Designing a minibinder against an anti-sigma factor antagonist

A serine on the target, an anti-sigma factor antagonist from the Bacteroidota/Chlorobiota group, offers hydrogen bonds amid a largely nonpolar site. Beside it lie small alanine and glycine residues, then a patch of leucine, methionine and phenylalanine. The binder, a 66-residue helical protein, faces this surface with its first and third helices.

Target sequence: MSLDTFQIHSQTKDGITVLKLQGELDAQTAVVLEEEFDKLLEKQKFQVITNGQALQYIASAGLGVYMAYIERFRDVGGDIKVTHLSERVQHVFDLLGFTKIIDVLGTDDEATQRFQSTS

Starting binder sequence: SYAKTIKPFIKWVIKRLPDADPEKKKKIKDEIDEAEEALESGSPDSAEAFAKLFDLVDELIEEQEQ

Backbone model:
């Protein structure tokens, strides 16, 4: 059995959807996140948090998914916020300046408060 | 669509890595246009073209990490 499978565990509460990312997000697994974002848009779930606590690695293809979808969510009044990044993944976000485009926060509660305070 | 955001994303990455190898940056920029054209034309090879392009971008990023 492959131990490098990428999985997403989704939970919606009070209009906010948390996607817990597990494993490695790379060119082979990026489609899993793409399909999940498409499902959320179709279901009109526009307030999204991706929790990276179990995210071990992100390649450029994974970062590209965020770039591809952030405007689509914002155009309909939503957003994608990122939480619980490891130091390694946080460093890549900082290196590439992604924190200037995407809200990267420590916890899901912080991200929830940001959604509730920017209505 | 997804294709419309890949080119700006990769140009963003290159801009954030000013000390990266200029020959690799040029190769990535040239291959962006080829991969984008393959996707817009509906080529069945477009997914592989983008995967190879992202591999090059990852090499560039890894070279800049300590």
């Amino acid at each position: 059995m492959s131990l490098d499978t990428f999985q997403i565990h989704s939970q919606t509460k009070d209009g906010i959807t948390v996607l817990k990312l597990q494993g490695e997000l790379d060119a082979q697994t990026a489609v899993v996140l793409e399909e999940e974002f498409d499902k959320l848009l179709e279901k009109q779930k526009f307030q999204v948090i991706t929790n990276g606590q179990a995210l071990q690695y992100i390649a450029s293809a994974g970062l590209g998914v965020y770039m591809a979808y952030i405007e689509r969510f914002r155009d309909v009044g939503g957003d994608i916020k990122v939480t619980h990044l490891s130091e390694r993944v946080q460093h890549v976000f900082d290196l590439l300046g992604f924190t200037k485009i995407i809200d990267v926060l420590g916890t899901d509660d912080e991200a929830t408060q940001r959604f509730q305070s920017t209505s | 669509s997804y294709a419309k955001t890949i080119k700006p994303f990769i140009k963003w990455v290159i801009k954030r890595l000013p000390d990266a190898d200029p020959e690799k940056k040029k190769k990535i920029k040239d291959e962006i246009d080829e991969a984008e054209e393959a996707l817009e034309s509906g080529s069945p090879d477009s997914a592989e073209a983008f995967a190879k392009l992202f591999d090059l971008v990852d090499e560039l990023i890894e070279e800049q990490e300590q």

All structures and outcomes here are computed, not measured, with each effect judged by comparing predicted interfaces. Every design makes replacements in the baseline, the best binder so far, which is initially the starting sequence.

1. What is the verdict on V13Y, F54Y and D58E? Result: Strongly detrimental in the prediction. In the baseline, binder V13 rests on target L96, while F54 and D58 in helix 3 both hydrogen-bond to target S60. All three replacements add bulk, which may crowd a close fit, but the variant cannot be placed reliably on the target.

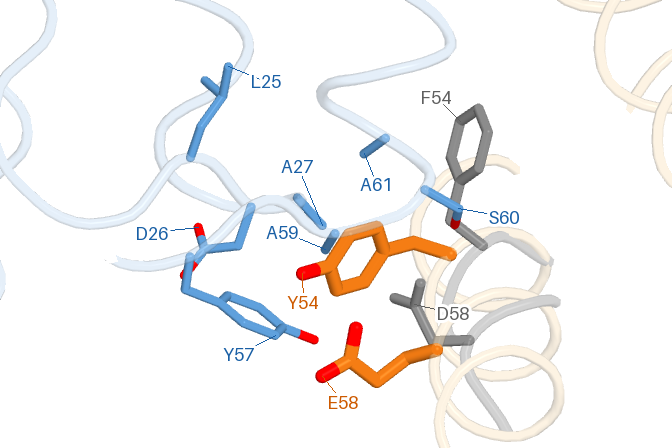
F54Y and D58E overlaid on the baseline pose near target A59, S60 and A61, with old side chains gray, new ones orange and target residues blue. Throughout, dashed lines are the polar contacts of just the one model drawn; some don't hold up in repeat predictions, and the text doesn't count them.

2. Will R16N, F54W and V57E let the binder engage the target more strongly? Result: No, much less strongly, as modelled. Binder R16 originally lies against target L96, and F54 and V57 against target S60. No dependable pose emerges, though burying a glutamate's charge beside a larger ring could be costly.

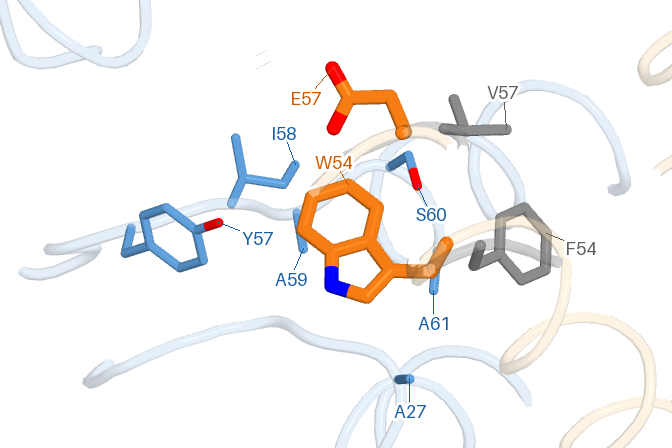
F54W and V57E overlaid on the baseline pose near target A59, S60 and A61.

3. Is the F9L, L17D, E65S variant a stronger or weaker binder than the baseline? Result: Predicted to be far weaker. Binder F9 normally sits among target S60, L63, G64, M67 and F98, loop residue L17 covers target L95 and L96, and E65 only grazes target V92. Shrinking the ring and charging the loop may weaken both nonpolar contacts, though the new arrangement is uncertain.

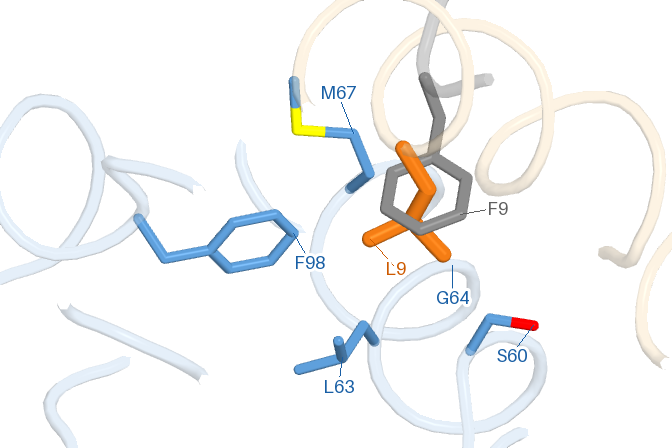
F9L superimposed on the baseline pose among target L63, G64, M67 and F98.

4. What is the verdict on W12Q with I61L? Result: Predicted to be detrimental. Binder W12 hydrogen-bonds to the backbone of target L96 and leans on target I101, whereas binder I61 makes only glancing contact. Glutamine can donate a hydrogen bond but has no broad ring for packing. That may matter, although the variant has no trustworthy pose to show it.

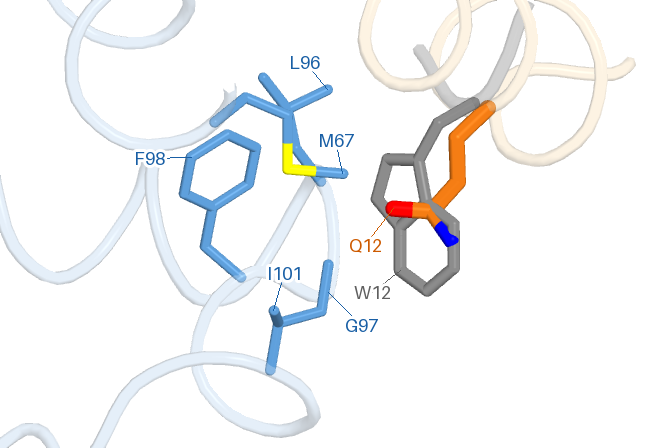
W12Q overlaid on the baseline pose near target L96, F98 and I101.

5. Will F9L, W12F and D58A strengthen the binder's hold? Result: No, the predicted hold is much weaker. Phenylalanine lacks the ring NH that W12 offers the backbone of target L96, and alanine cannot reproduce the bonds from D58 to target S60. With F9 shrinking too, polar and nonpolar contacts probably suffer together, but the new contacts are unresolved.

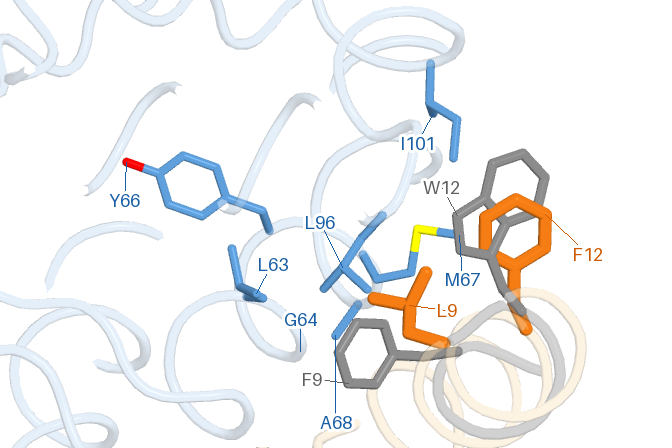
F9L and W12F placed on the baseline pose near target M67, L96 and I101.

6. Is the V13Y, L17I, F54A variant stronger or weaker than the baseline? Result: Much weaker, by prediction. Alanine removes the ring that covers target S60 and A61, while the other replacements reshape the binder's face against target L96. A gap in one place and crowding in another are plausible, but the modelled complex is too uncertain to tell.

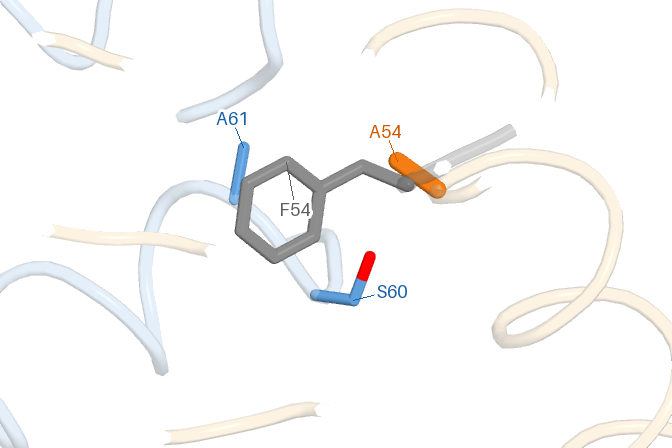
F54A beside target S60 and A61.

7. What is the verdict on F9S with E65S? Result: Computed to be highly detrimental. A small, polar serine can hardly fill the space that binder F9 occupies between target L63, M67 and F98. Since binder E65 scarcely reaches the target, the missing ring is the likelier cause, although neither replacement is tested alone and no clear pose results.

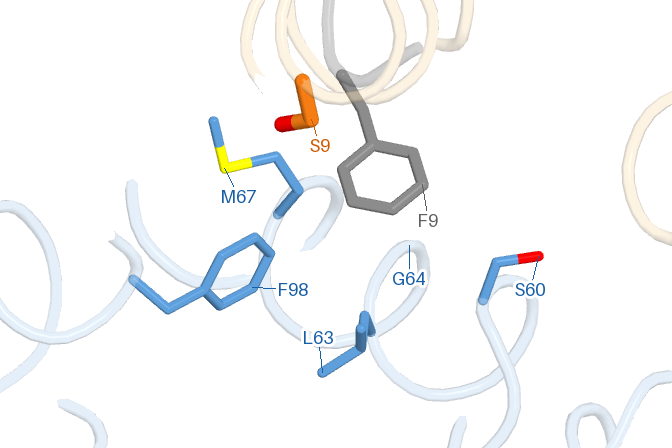
F9S overlaid on the baseline pose among target L63, G64, M67 and F98.

8. Will T5Y, L17V and F54Q let the binder engage more strongly? Result: No, far less strongly in the prediction. Binder T5 meets target A68, where tyrosine would need more room. Valine shortens the reach toward target L95 and L96, and glutamine puts a flexible chain in place of the ring over target S60. Without a reliable pose, these possible costs cannot be separated.

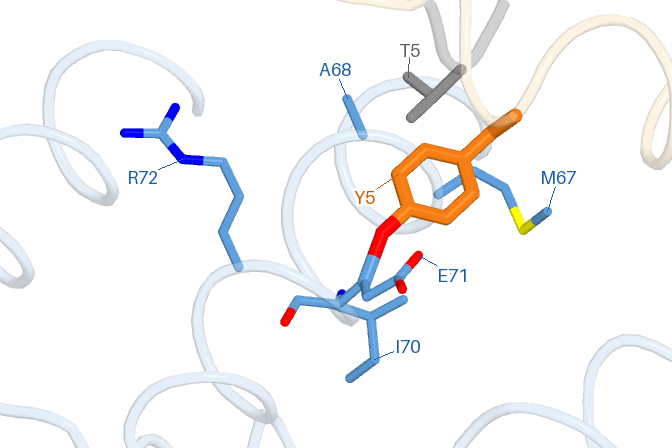
T5Y near target M67, A68 and R72.

9. Is the Y2W, D58E variant a stronger or weaker binder? Result: Predicted to be weaker. Binder Y2 lies against target E34, while D58 touches target A59 and bonds to both the backbone and side chain of target S60. Glutamate keeps the charge, but its extra carbon may misalign those bonds. The bulkier tryptophan could also contribute, and the variant's placement is doubtful.

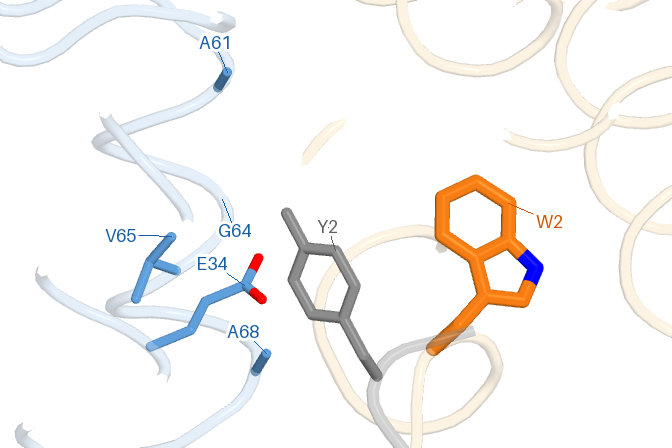
Y2W superimposed on the baseline pose near target E34, V65 and A68.

10. What is the verdict on L17E, D58E and E65Y? Result: Detrimental, as computed. The acid facing target S60 is lengthened again, and a charge replaces the leucine against target L95 and L96. Tyrosine might offer target V92 more surface, but there is no credible pose in which to check this.

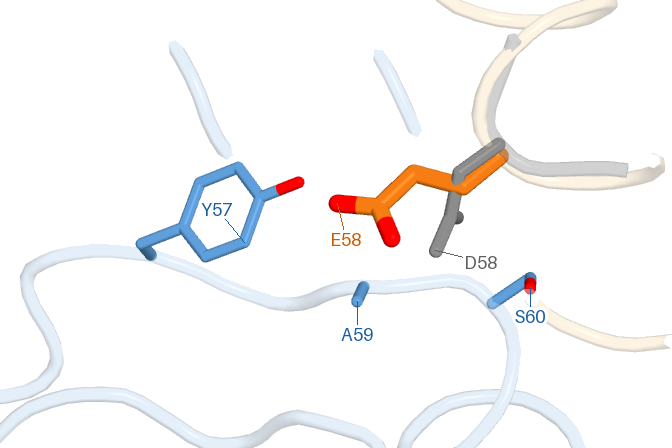
D58E overlaid on the baseline pose beside target Y57, A59 and S60.

11. Will R16Q, L17I and E65S let the binder engage more strongly? Result: No, about as strongly, by prediction, and the baseline stays. Binder Q16 still touches target L96 and removes a positive charge near target K100. Binder I17 keeps target L95 but loses L96, and S65 just brushes target H91 and L95. Small gains and losses may cancel, or each change may matter little.

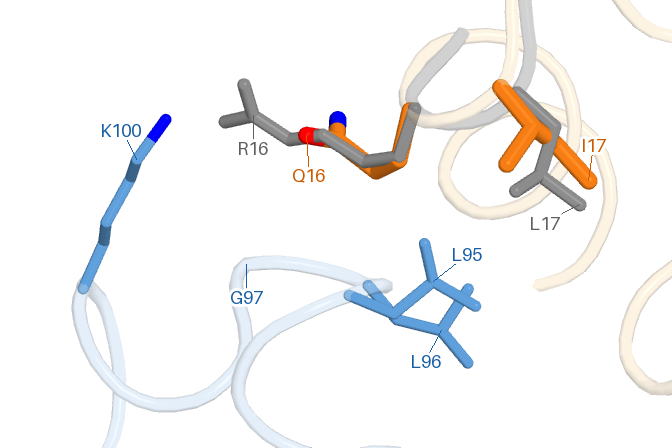
R16Q and L17I near target L95, L96 and K100.

12. Is the Y2F, R16V, I61M variant stronger or weaker than the baseline? Result: Expected to be far weaker. The binder loses a hydroxyl near target E34 and a long side chain against target L96, and its light contact at position 61 is altered. Valine also suits helices less well than arginine does. The new pose is uncertain, and the old contacts do not explain so large a drop.

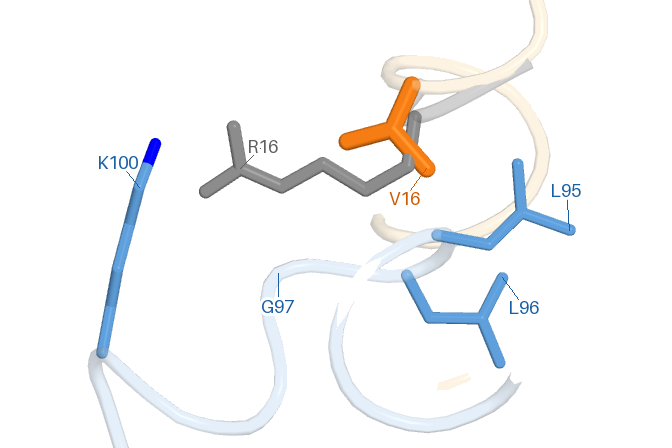
R16V near target L95, L96 and K100.

13. What is the verdict on F9L with V13T? Result: Detrimental in the modelling. Leucine stays nonpolar but lacks the flat face that F9 can lay over target G64. Threonine resembles valine in shape yet brings a hydroxyl toward target L96. Either could loosen the packing of helix 1, though no firm pose confirms this.

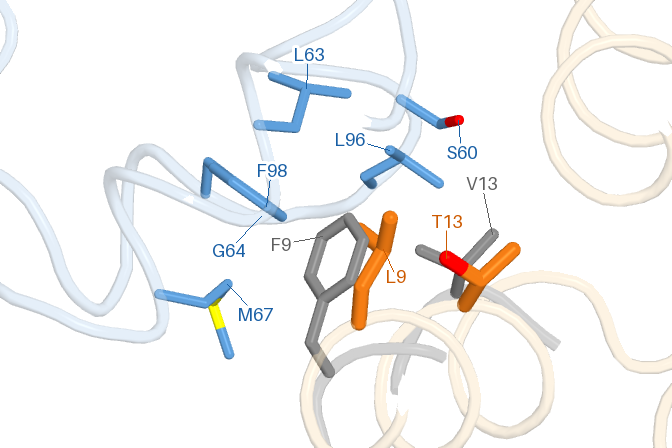
F9L and V13T near target G64, M67, L96 and F98.

14. Will F9L, R16T and F54L tighten the binder's hold? Result: No, the predicted hold is weaker. Both binder rings around target S60 become leucines, and the side chain against target L96 shortens. The new contacts cannot be trusted, but the outcome suggests that nonpolar character may not suffice without a matching shape.

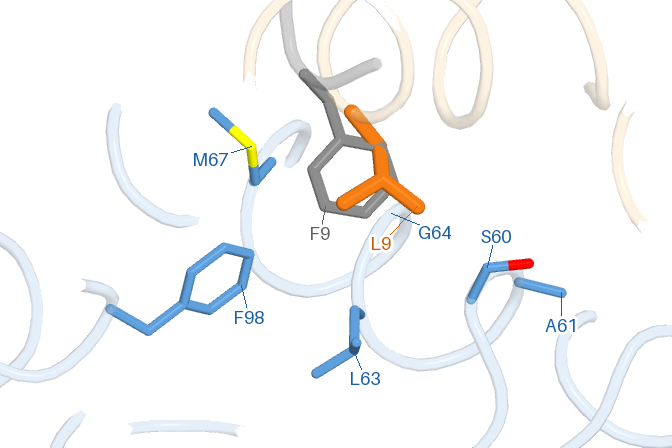
F9L among target S60, L63, G64, M67 and F98.

15. Is the Y2D, F9Y variant a stronger or weaker binder? Result: Weaker, as predicted. Aspartate brings a negative charge toward target E34, while tyrosine adds a hydroxyl near the nonpolar target residues L63, M67 and F98. Repulsion and burial of a polar group are both possible causes, and the uncertain pose cannot distinguish them.

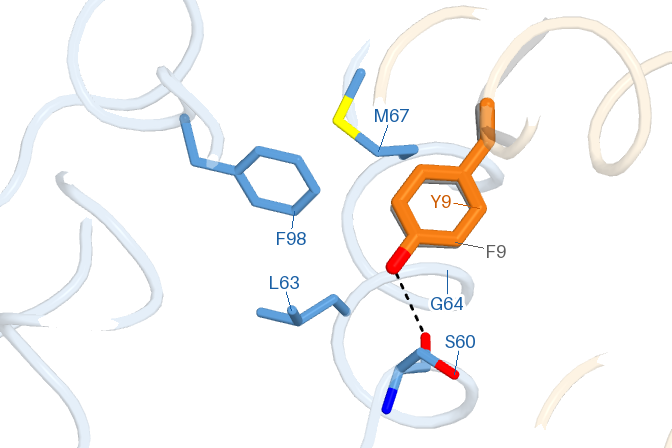
F9Y among target L63, G64, M67 and F98.

16. What is the verdict on Y2R, F9H and W12V? Result: Predicted to be severely detrimental. Arginine could in principle pair with target E34. However, histidine makes binder position 9 smaller and more polar, and valine's side chain cannot bond to the backbone of target L96. Helix 1 plausibly loses much of its grip, and no convincing pose emerges.

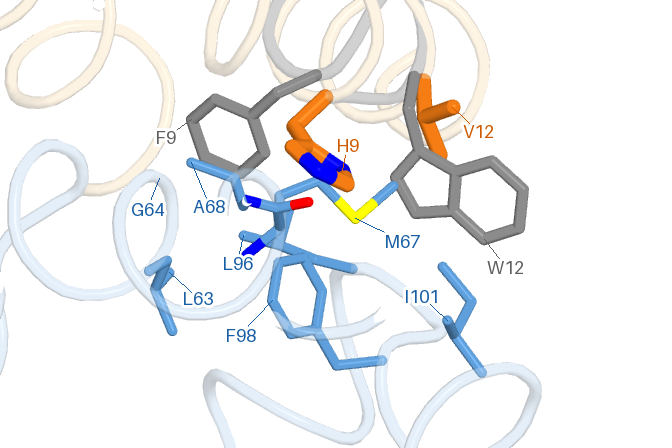
F9H and W12V overlaid on the baseline pose near target M67, L96, F98 and I101.

17. Will T5E, F54H and E65L let the binder engage more strongly? Result: Yes, far more strongly in the prediction, and all three enter the new baseline. Binder H54 preserves the packing and backbone bond of F54 while adding hydrogen bonds to target S60 and the backbone of target A61. A ring with polar nitrogens seems well suited to this spot. Where E65 only skimmed target V92, the nonpolar L65 settles against target H91, V92 and L95. Binder E5 keeps the contact with target A68, and the unchanged binder E62 gains a salt bridge to target R88. No single replacement can take the credit.

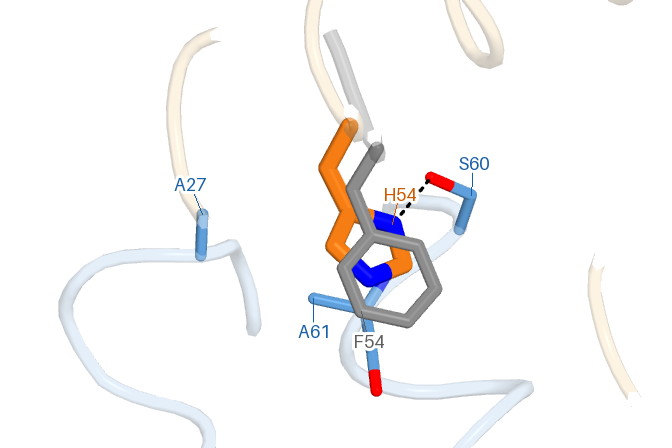
F54H beside target A27, S60 and A61.

18. Is the W12Y, R16K variant stronger or weaker than this baseline? Result: Predicted to be stronger, so both replacements are kept. In the baseline, binder W12 touches target M67 and bonds to the backbone of target L96. Y12, also an aromatic hydrogen-bond donor, retains both contacts and adds packing against target F98 and I101. Binder K16 stays on target L96 and, although still positive, no longer sits close to target K100. Binder E5 also gains a salt bridge to target R72. Fuller packing and better charge placement may both contribute.

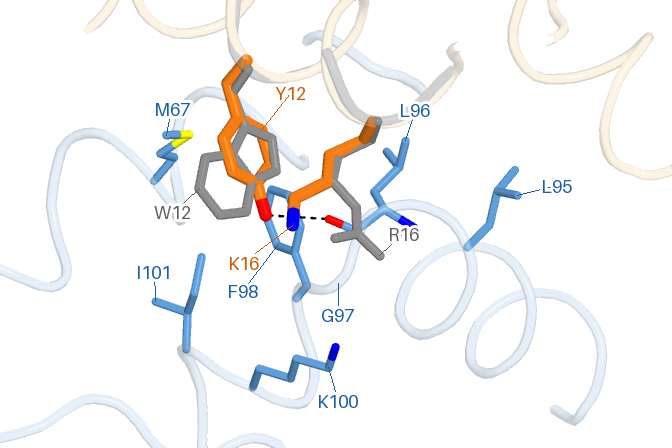
W12Y and R16K near target M67, L96, F98, K100 and I101.

The best design overall carries T5E, W12Y, R16K, F54H and E65L. It ranks far above the starting binder, and its interface is predicted with confidence.

Final binder sequence: SYAKEIKPFIKYVIKKLPDADPEKKKKIKDEIDEAEEALESGSPDSAEAFAKLHDLVDELIEEQLQ

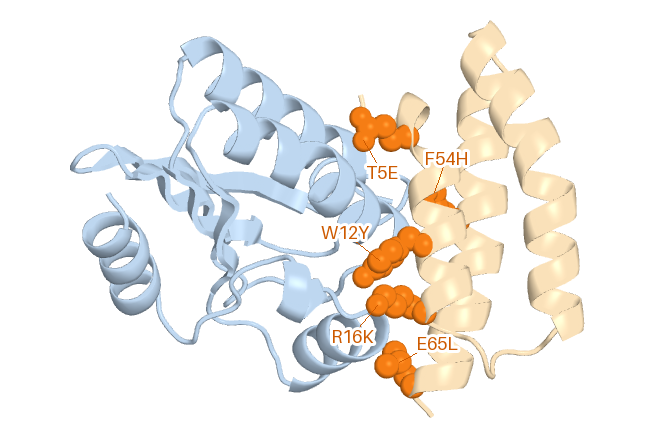
The whole final complex, with the target pale blue, the binder pale orange and side chains that differ from the start shown as orange spheres.

Because every design combines replacements, the preferences of individual positions are inferred. In binder helix 1, the predictions favor phenylalanine at 9, over target G64 and beside M67 and F98, and an aromatic donor such as tyrosine at 12 to reach the backbone of target L96. Nonpolar side chains at binder positions 13 and 17, with lysine at 16, cover the patch formed by target L95 and L96.

In binder helix 3, they favor histidine at 54 and aspartate at 58 for hydrogen bonds around target S60, a compact valine at 57, and leucine at 65 against target H91, V92 and L95. At the edges, glutamates at binder positions 5 and 62 pair with target R72 and R88.

The predictions disfavor designs that shrink binder F9 or make it polar, remove the aromatic donor at 12, put a charge at 17 or 57, or lengthen or truncate D58. Designs that replace Y2, V13 or I61 also fare worse. What they favor is close nonpolar packing on either side of target S60, with well-placed hydrogen-bond partners for the serine itself.